A phenylalanine on a strand of the target protein ORF139 sits beside a tyrosine and the hydrophobic side chains of a helix, forming a greasy patch with acidic residues around it. Our binder for this site is a nanobody, numbered sequentially along its chain rather than by an antibody scheme. All structures and binding effects here are computed predictions, not measurements.

The target: MERLDRDKALEILNKTSIVLQNQEDFNVSEVRDVYGAKCVTIGYDTEDYFLIYDNNKLTLNSKPNDSGFDNTVTVNSFEDILNTIGEED

The starting nanobody: QVQLQESGGGLVQPGGSLRLSCAASGSGFFILAMGWYRQAPGKQREQVATIRSRHSTSYADSVKGRFTISRDNAKNTVYLQMNSLKPEDTAVYYCNADYLTVDGITGSSWGQGTQVTVSS

The predicted pose of the binder on its target:
Amino acid sequence: MERLDRDKALEILNKTSIVLQNQEDFNVSEVRDVYGAKCVTIGYDTEDYFLIYDNNKLTLNSKPNDSGFDNTVTVNSFEDILNTIGEED
Amino acid sequence: QVQLQESGGGLVQPGGSLRLSCAASGSGFFILAMGWYRQAPGKQREQVATIRSRHSTSYADSVKGRFTISRDNAKNTVYLQMNSLKPEDTAVYYCNADYLTVDGITGSSWGQGTQVTVSS
């Protein structure tokens, strides 16, 4: 999977936070620093998503378990994020 | 632009069932809500059922317990299962979608409608 530049990742994180905060269907955090990674949390429906930039990859994570997440998808754009959320059952 | 295509209308006897489908097509959007509205001749268009997520549905009082709205997110398709149909359900049924574009703009789109006729 292709590595994602930090500035581009921050652009996507900020866009996701700002755009989805304006939609009452989502419960979205600001961009946060968590142990050296950048994170935005996204609540939609009954699911929580964790958009995480770490190790030069941006991933959308959901269904947390004891060791991480059951679902992890590498994303490279706001469109990828929307498509991933829209397709989850 | 989100385009909507309804299907599944027709003629049915009272007490019968029909299943309407509405498929959303296009690219670069997230469906916020979909729903069904109906309009009989000489009457105002009325909300029948809406769905924002699989767990957030709303129904008109006149159809509760008889109609069920559901959504297949993978297909961007909404369904209306109509059971125990009555002559009063005769109308053109319209699909509606509210959506968010990847540019952060919200919009709304309507289908062309599908006729449902409940008659002996």

That phenylalanine is target F26, and the binder's F30, in CDR1, rests against it. In CDR2, R52 forms a salt bridge with target D25, S53 and H55 hydrogen-bond to target D45, and R54 reaches the backbone of target D89. In CDR3, L100 lies against target V19 and Q23, while V102 meets target K15 and E79. Each mutant is made from, and compared with, the best design so far: the incumbent.

## Mutant 1: F30L

Applied to the starting design, F30L is predicted to be roughly binding-neutral. The binder's phenylalanine nestles among target F26, Y44, L82, I85 and G86. Leucine keeps F26, L82 and I85, while binder R54 loses its hydrogen bond to the target's D89 backbone. A smaller hydrophobic side chain seems adequate, but the incumbent stays.

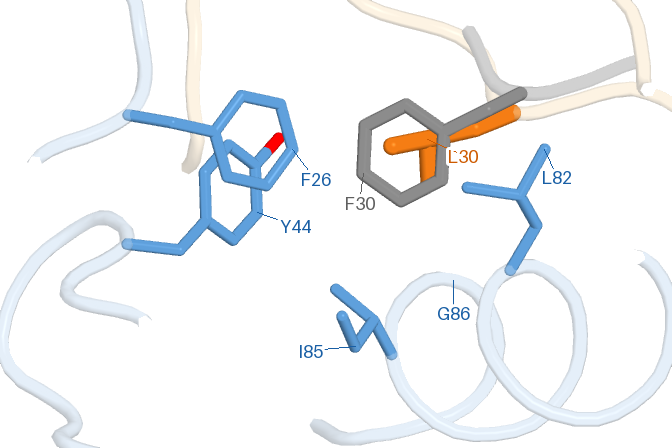
F30L beside target F26, Y44, L82, I85 and G86, with the old side chain in gray, the new one in orange and target residues in blue. The close-ups each come from a single predicted structure, whose polar contacts are dashed; a bond that most other predictions lack is treated as absent in the text.

## Mutant 2: T106D

In CDR3, T106D is predicted to be detrimental to binding. The threonine only grazes target Q23, and the mutant has no reliable pose to inspect. Extra negative charge may be unwelcome near such an acidic site.

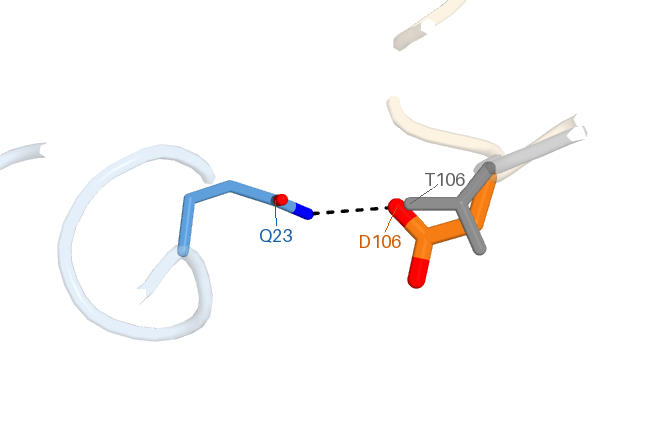
T106D next to target Q23.

## Mutant 3: I31W

I31W makes the nanobody bind about as well as before in the model. This CDR1 position just brushes target Y44 with either side chain, so the large ring apparently finds little to do. Binder R54 again loses its bond to the target's D89 backbone. I31 stays.

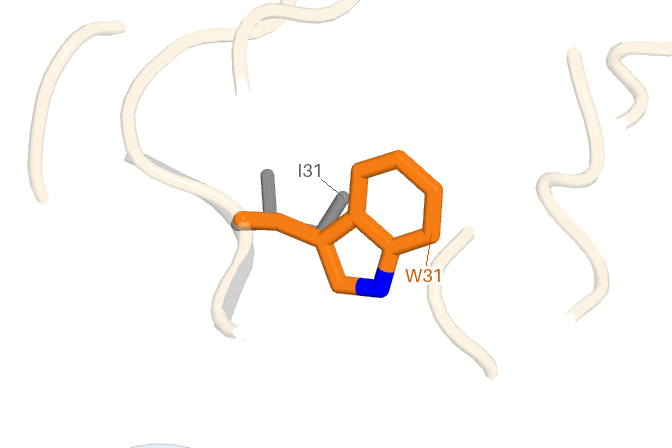
I31W, with no target residue close enough to draw.

## Mutant 4: G104Q

Were the binder to take on G104Q, the expected result would be a large loss of binding. This CDR3 glycine lightly touches target V19, and with glutamine the binder cannot be placed with confidence. The loop may need glycine's backbone freedom, or there may be no room for a side chain.

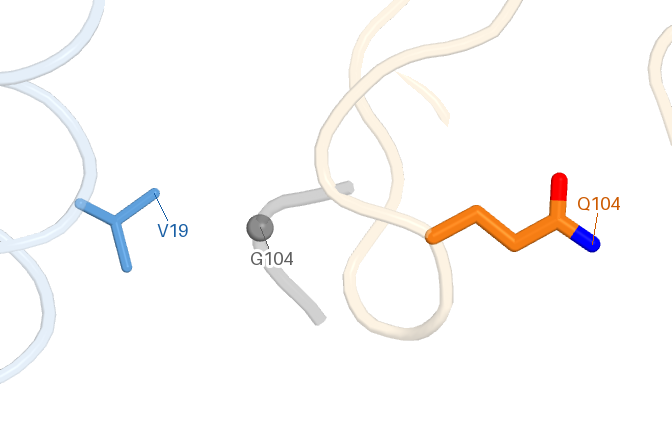
G104Q laid onto the incumbent's pose, near target V19.

## Mutant 5: F30Y

Engineered into the incumbent, F30Y greatly loosens predicted binding. Tyrosine adds only a hydroxyl to the ring that sits against target F26, Y44 and the helix around L82, yet no dependable pose emerges. A plausible reason is the cost of fitting that polar group, on the tip of a rigid ring, into a hydrophobic patch.

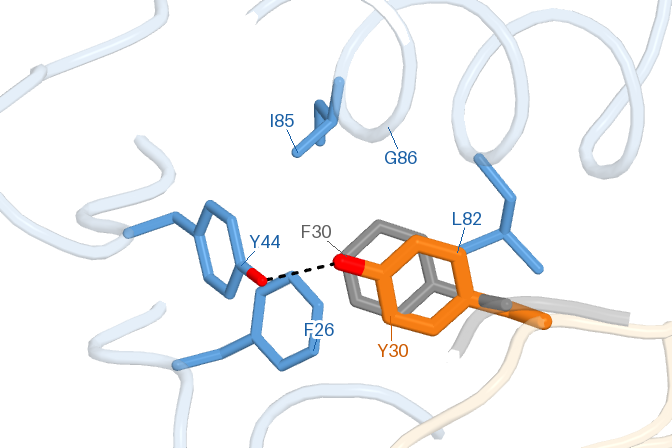
F30Y among target F26, Y44, L82, I85 and G86.

## Mutant 6: S53R

Applied to the incumbent, S53R strongly disfavors binding in the model. The small CDR2 serine tucks against target D45 and hydrogen-bonds to it, whereas arginine leaves the pose uncertain. Although its charge complements aspartate, it is probably too bulky for this spot.

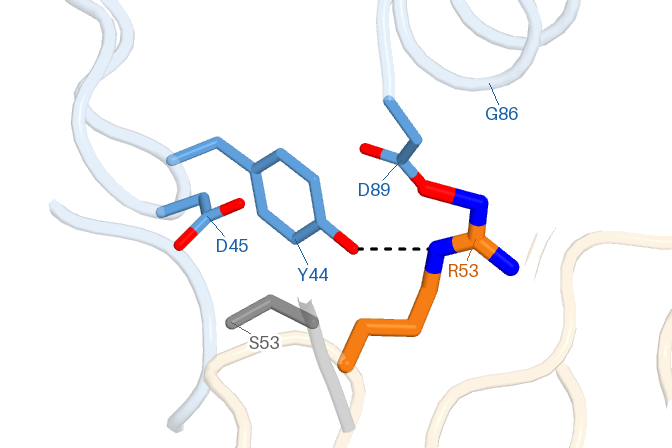
S53R with target Y44, D45, G86 and D89.

## Mutant 7: F30M and T106N

Together, F30M and T106N are predicted to be beneficial for binding. Flexible, hydrophobic methionine keeps all of phenylalanine's partners, including target Y44 and G86, which leucine gives up. At binder position 106, asparagine turns a glancing contact with target Q23 into a hydrogen bond, using a neutral amide where the earlier aspartate carries a charge.

Elsewhere, binder R54 gains a salt bridge with target D45 and a hydrogen bond to the target's E88 backbone, and the binder's framework residue N73 settles against target E87. Neither mutation is tested alone, so the credit belongs to the pair. This mutant becomes the incumbent.

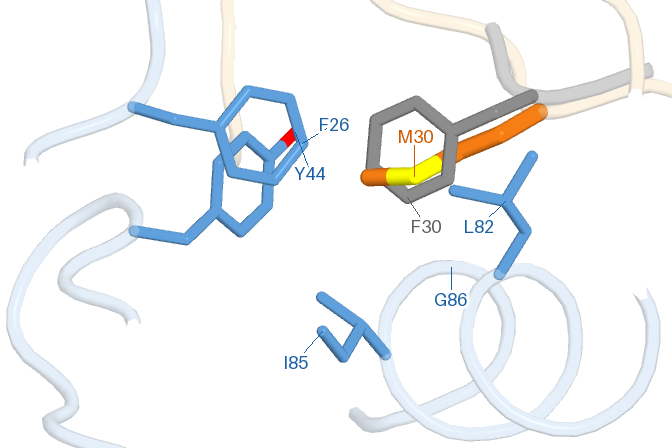
F30M against target F26, Y44, L82, I85 and G86.

## Mutant 8: D98R

D98R makes the nanobody a worse binder by prediction. The CDR3 aspartate has no stable contact with the target, while arginine forms a salt bridge with target D25. Binder R54 trades its bond to the target's E88 backbone for a salt bridge with D89, and binder D72 no longer sits near that same acid's like charge. These changes look mostly favorable and do not explain the result.

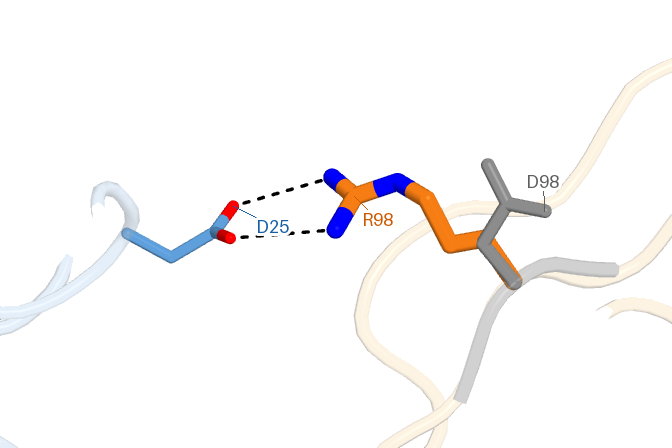
D98R beside target D25.

## Mutant 9: D103E

Were the binder to take on D103E, we would expect essentially no change in binding. The mutation lengthens a CDR3 side chain while keeping its charge, and neither version engages the target consistently. The incumbent keeps D103.

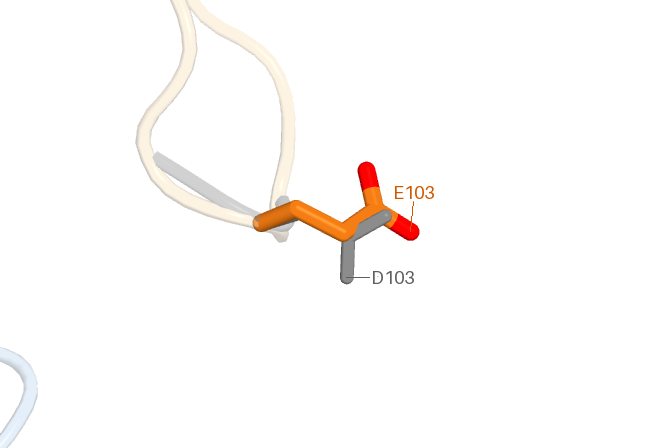
D103E, with no target residue within drawing range.

## Mutant 10: F29M and R54M

Built into the incumbent, F29M and R54M sharply weaken modelled binding. The nanobody adopts a different pose. In CDR1, F29 skims target N83, whereas M29 skims F50 and K63. Binder R54's links to target D45 and E88 give way to M54 lying against target D54, N55 and T59, with a backbone hydrogen bond to N55. Losing arginine's grip on the acidic region is a likely cause, but the two mutations are not separated.

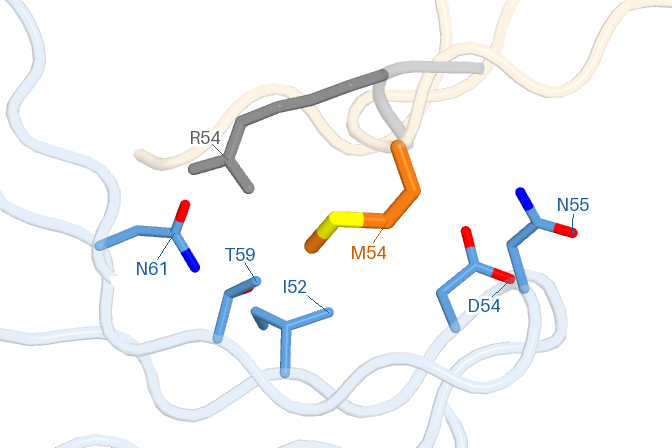
R54M near target I52, D54, N55, T59 and N61, with the old binder laid onto the new pose.

## Mutant 11: G107L

Applied to the incumbent, G107L favors predicted binding. Neither glycine nor leucine at this CDR3 position makes lasting contact with the target, and binder R54 even loses its salt bridge with target D45, so the contacts offer no explanation. Leucine restricts the backbone more than glycine does and might steady the loop. G107L is carried forward.

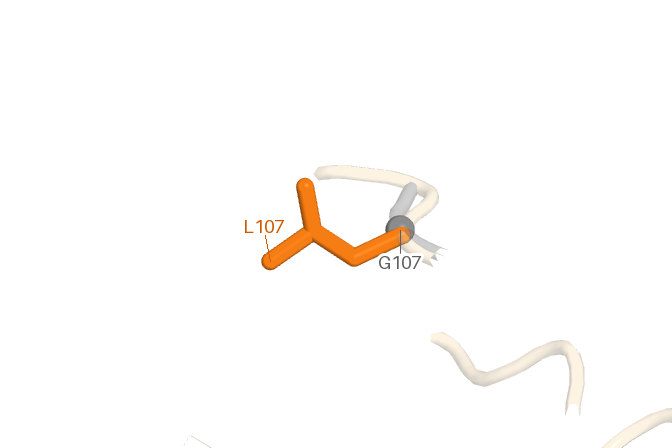
G107L, with no target residue near enough to show.

## Mutant 12: R54H

In this new incumbent, R54H is predicted to be highly detrimental to binding. The arginine lies along target Y44 and D45 and hydrogen-bonds to Y49 and the backbones of I85 and E88. Histidine, shorter and mostly uncharged, merely grazes D45 and D89, which suggests that it cannot span this network.

Other contacts shift too. Binder R52 gains a salt bridge with target E24, binder N73 moves from target E87 to D89, and binder G28 loses a backbone hydrogen bond to target E79.

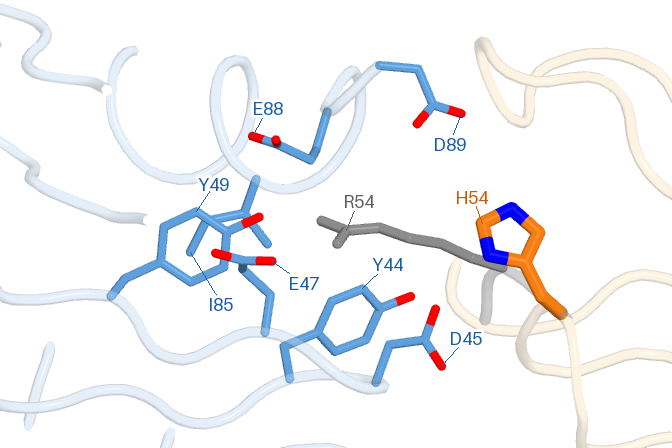
R54H with target Y44, D45, E47, Y49, I85, E88 and D89.

## Mutant 13: L100K

L100K makes the nanobody bind far worse in the model. The CDR3 leucine rests on target Q23, and the lysine mutant yields no trustworthy pose. With hydrophobic target residues L20, F26 and L82 nearby, this may be a costly place to put a charge.

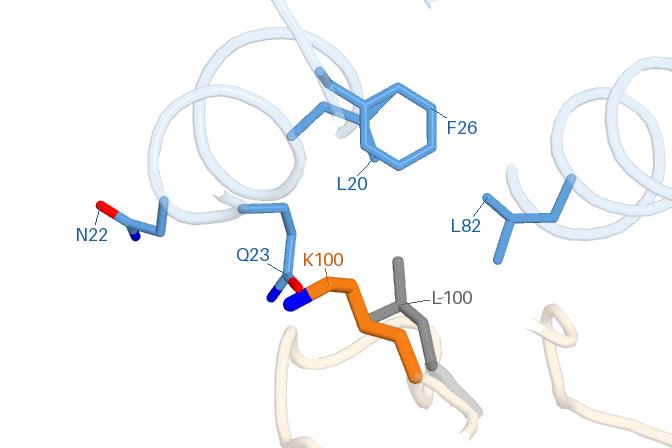
L100K laid onto the incumbent's pose, near target L20, N22, Q23, F26 and L82.

## Mutant 14: S53G

Were the binder to take on S53G, the computed result would be an improvement in binding. Serine at this stage presses against target D45, while glycine only brushes Y44 and D45. Meanwhile L32, in the binder's CDR1, gains contact with target D25. Removing the side chain may let the neighboring loops settle closer, which would fit arginine's poor showing here. S53G joins the incumbent.

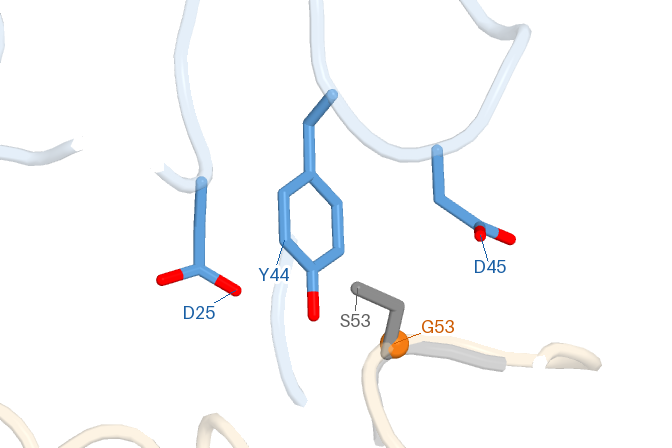
S53G beside target D25, Y44 and D45.

## Mutant 15: M30R and G53N

Engineered in together, M30R and G53N greatly loosen predicted binding. R30 hydrogen-bonds to target Y44 and the backbones of L82 and I85, but of methionine's broad packing only L82 remains. N53 leans on target D45, and its neighbor R54 loses its contacts with target Y44, D45 and Y49.

New links from binder R52, H55 and L100 to target E24, D45 and V19, respectively, do not compensate. Charge in the greasy patch, crowding in CDR2, or both could be responsible.

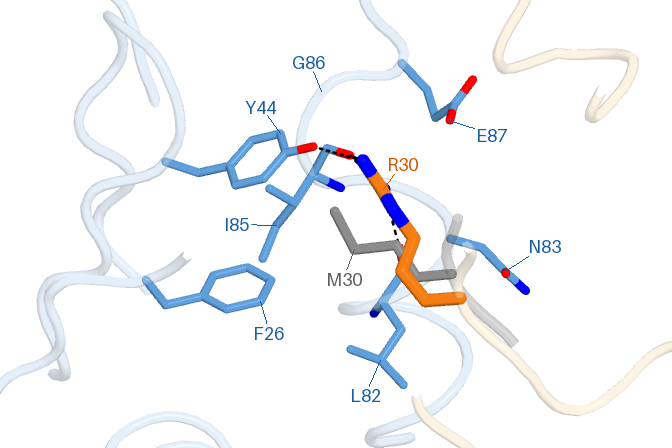
M30R among target F26, Y44, L82, N83, I85, G86 and E87.

## Mutant 16: F29L and L100Y

Applied to the incumbent, F29L and L100Y strongly disfavor computed binding. Beforehand, binder F29 just touches target N83 and binder L100 sits against target Q23. Afterward the pose is too uncertain to read. Tyrosine may be too large for leucine's place, though a role for F29L cannot be excluded.

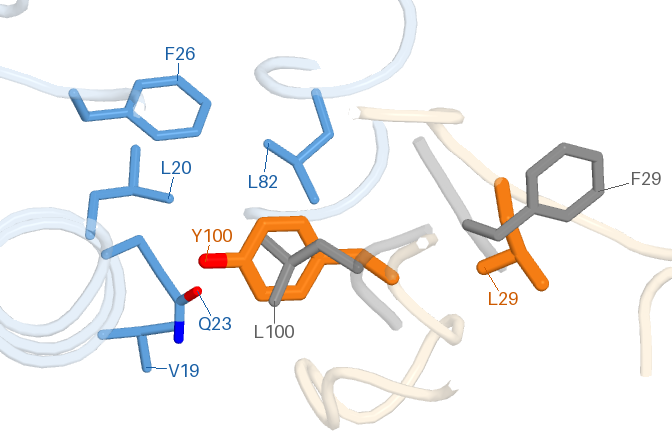
L100Y and F29L, with target V19, L20, Q23, F26 and L82.

## Mutant 17: L100S

L100S is predicted to be severely detrimental to binding. Serine removes most of the side chain that meets target Q23, and no convincing pose is found. Taken with the lysine and tyrosine mutants, this suggests that the position needs leucine's combination of size and hydrophobicity.

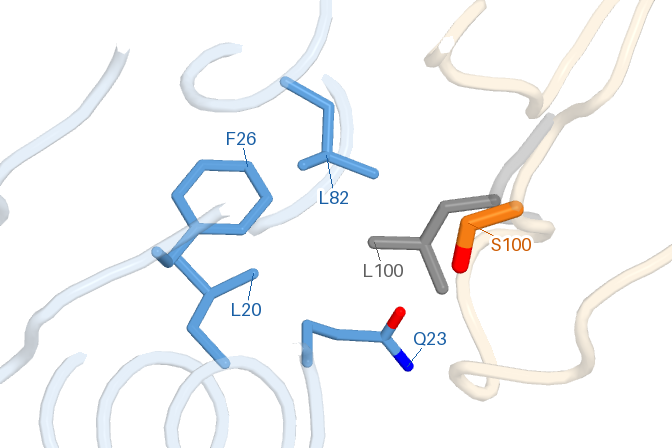
L100S laid onto the incumbent's pose, near target L20, Q23, F26 and L82.

## The resulting design

The best design overall is mutant 14, which carries F30M, S53G, T106N and G107L. It is predicted to bind far better than the starting nanobody, and its interface is modelled with confidence.

Its sequence: QVQLQESGGGLVQPGGSLRLSCAASGSGFMILAMGWYRQAPGKQREQVATIRGRHSTSYADSVKGRFTISRDNAKNTVYLQMNSLKPEDTAVYYCNADYLTVDGINLSSWGQGTQVTVSS

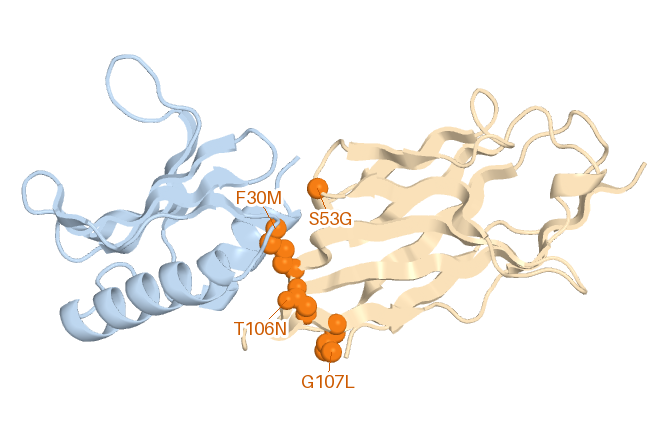
The whole final complex, with the target in pale blue, the binder in pale orange and the side chains that differ from the start as orange spheres.

## What ORF139 wants from a binder

The predictions favor hydrophobic side chains at binder positions 30 and 100. Position 30 covers target F26, Y44, L82, I85 and G86, and methionine, phenylalanine or leucine all serve. Position 100, against target Q23, does best with leucine.

Around these, they favor well-placed polar groups. Binder R54 appears central: in the final model it lies along target Y44 and D45, hydrogen-bonds to Y49 and the I85 backbone, and forms a salt bridge with E88. Its neighbor at 53 is best kept tiny, ideally glycine. Asparagine at 106, introduced alongside M30, offers target Q23 a neutral hydrogen-bonding partner. Glycine at 104 and leucine at 107 are also preferred, perhaps for the shape of CDR3.

Several untested positions complete the interface. Binder R52 pairs with target D25, binder L32 meets target D25 and F26, binder V102 holds target K15 and E79, and framework residues N73 and A74 engage target E87.

The predictions argue against tyrosine at 30, arginine at 53, histidine at 54, lysine or serine at 100, glutamine at 104 and aspartate at 106. Arginine at 30, asparagine at 53, methionine at 54, tyrosine at 100 and replacements of F29 are suspect, though seen only in double mutants. Even on this acidic surface, added positive charge is no guarantee: D98R gains a salt bridge and still lowers predicted binding.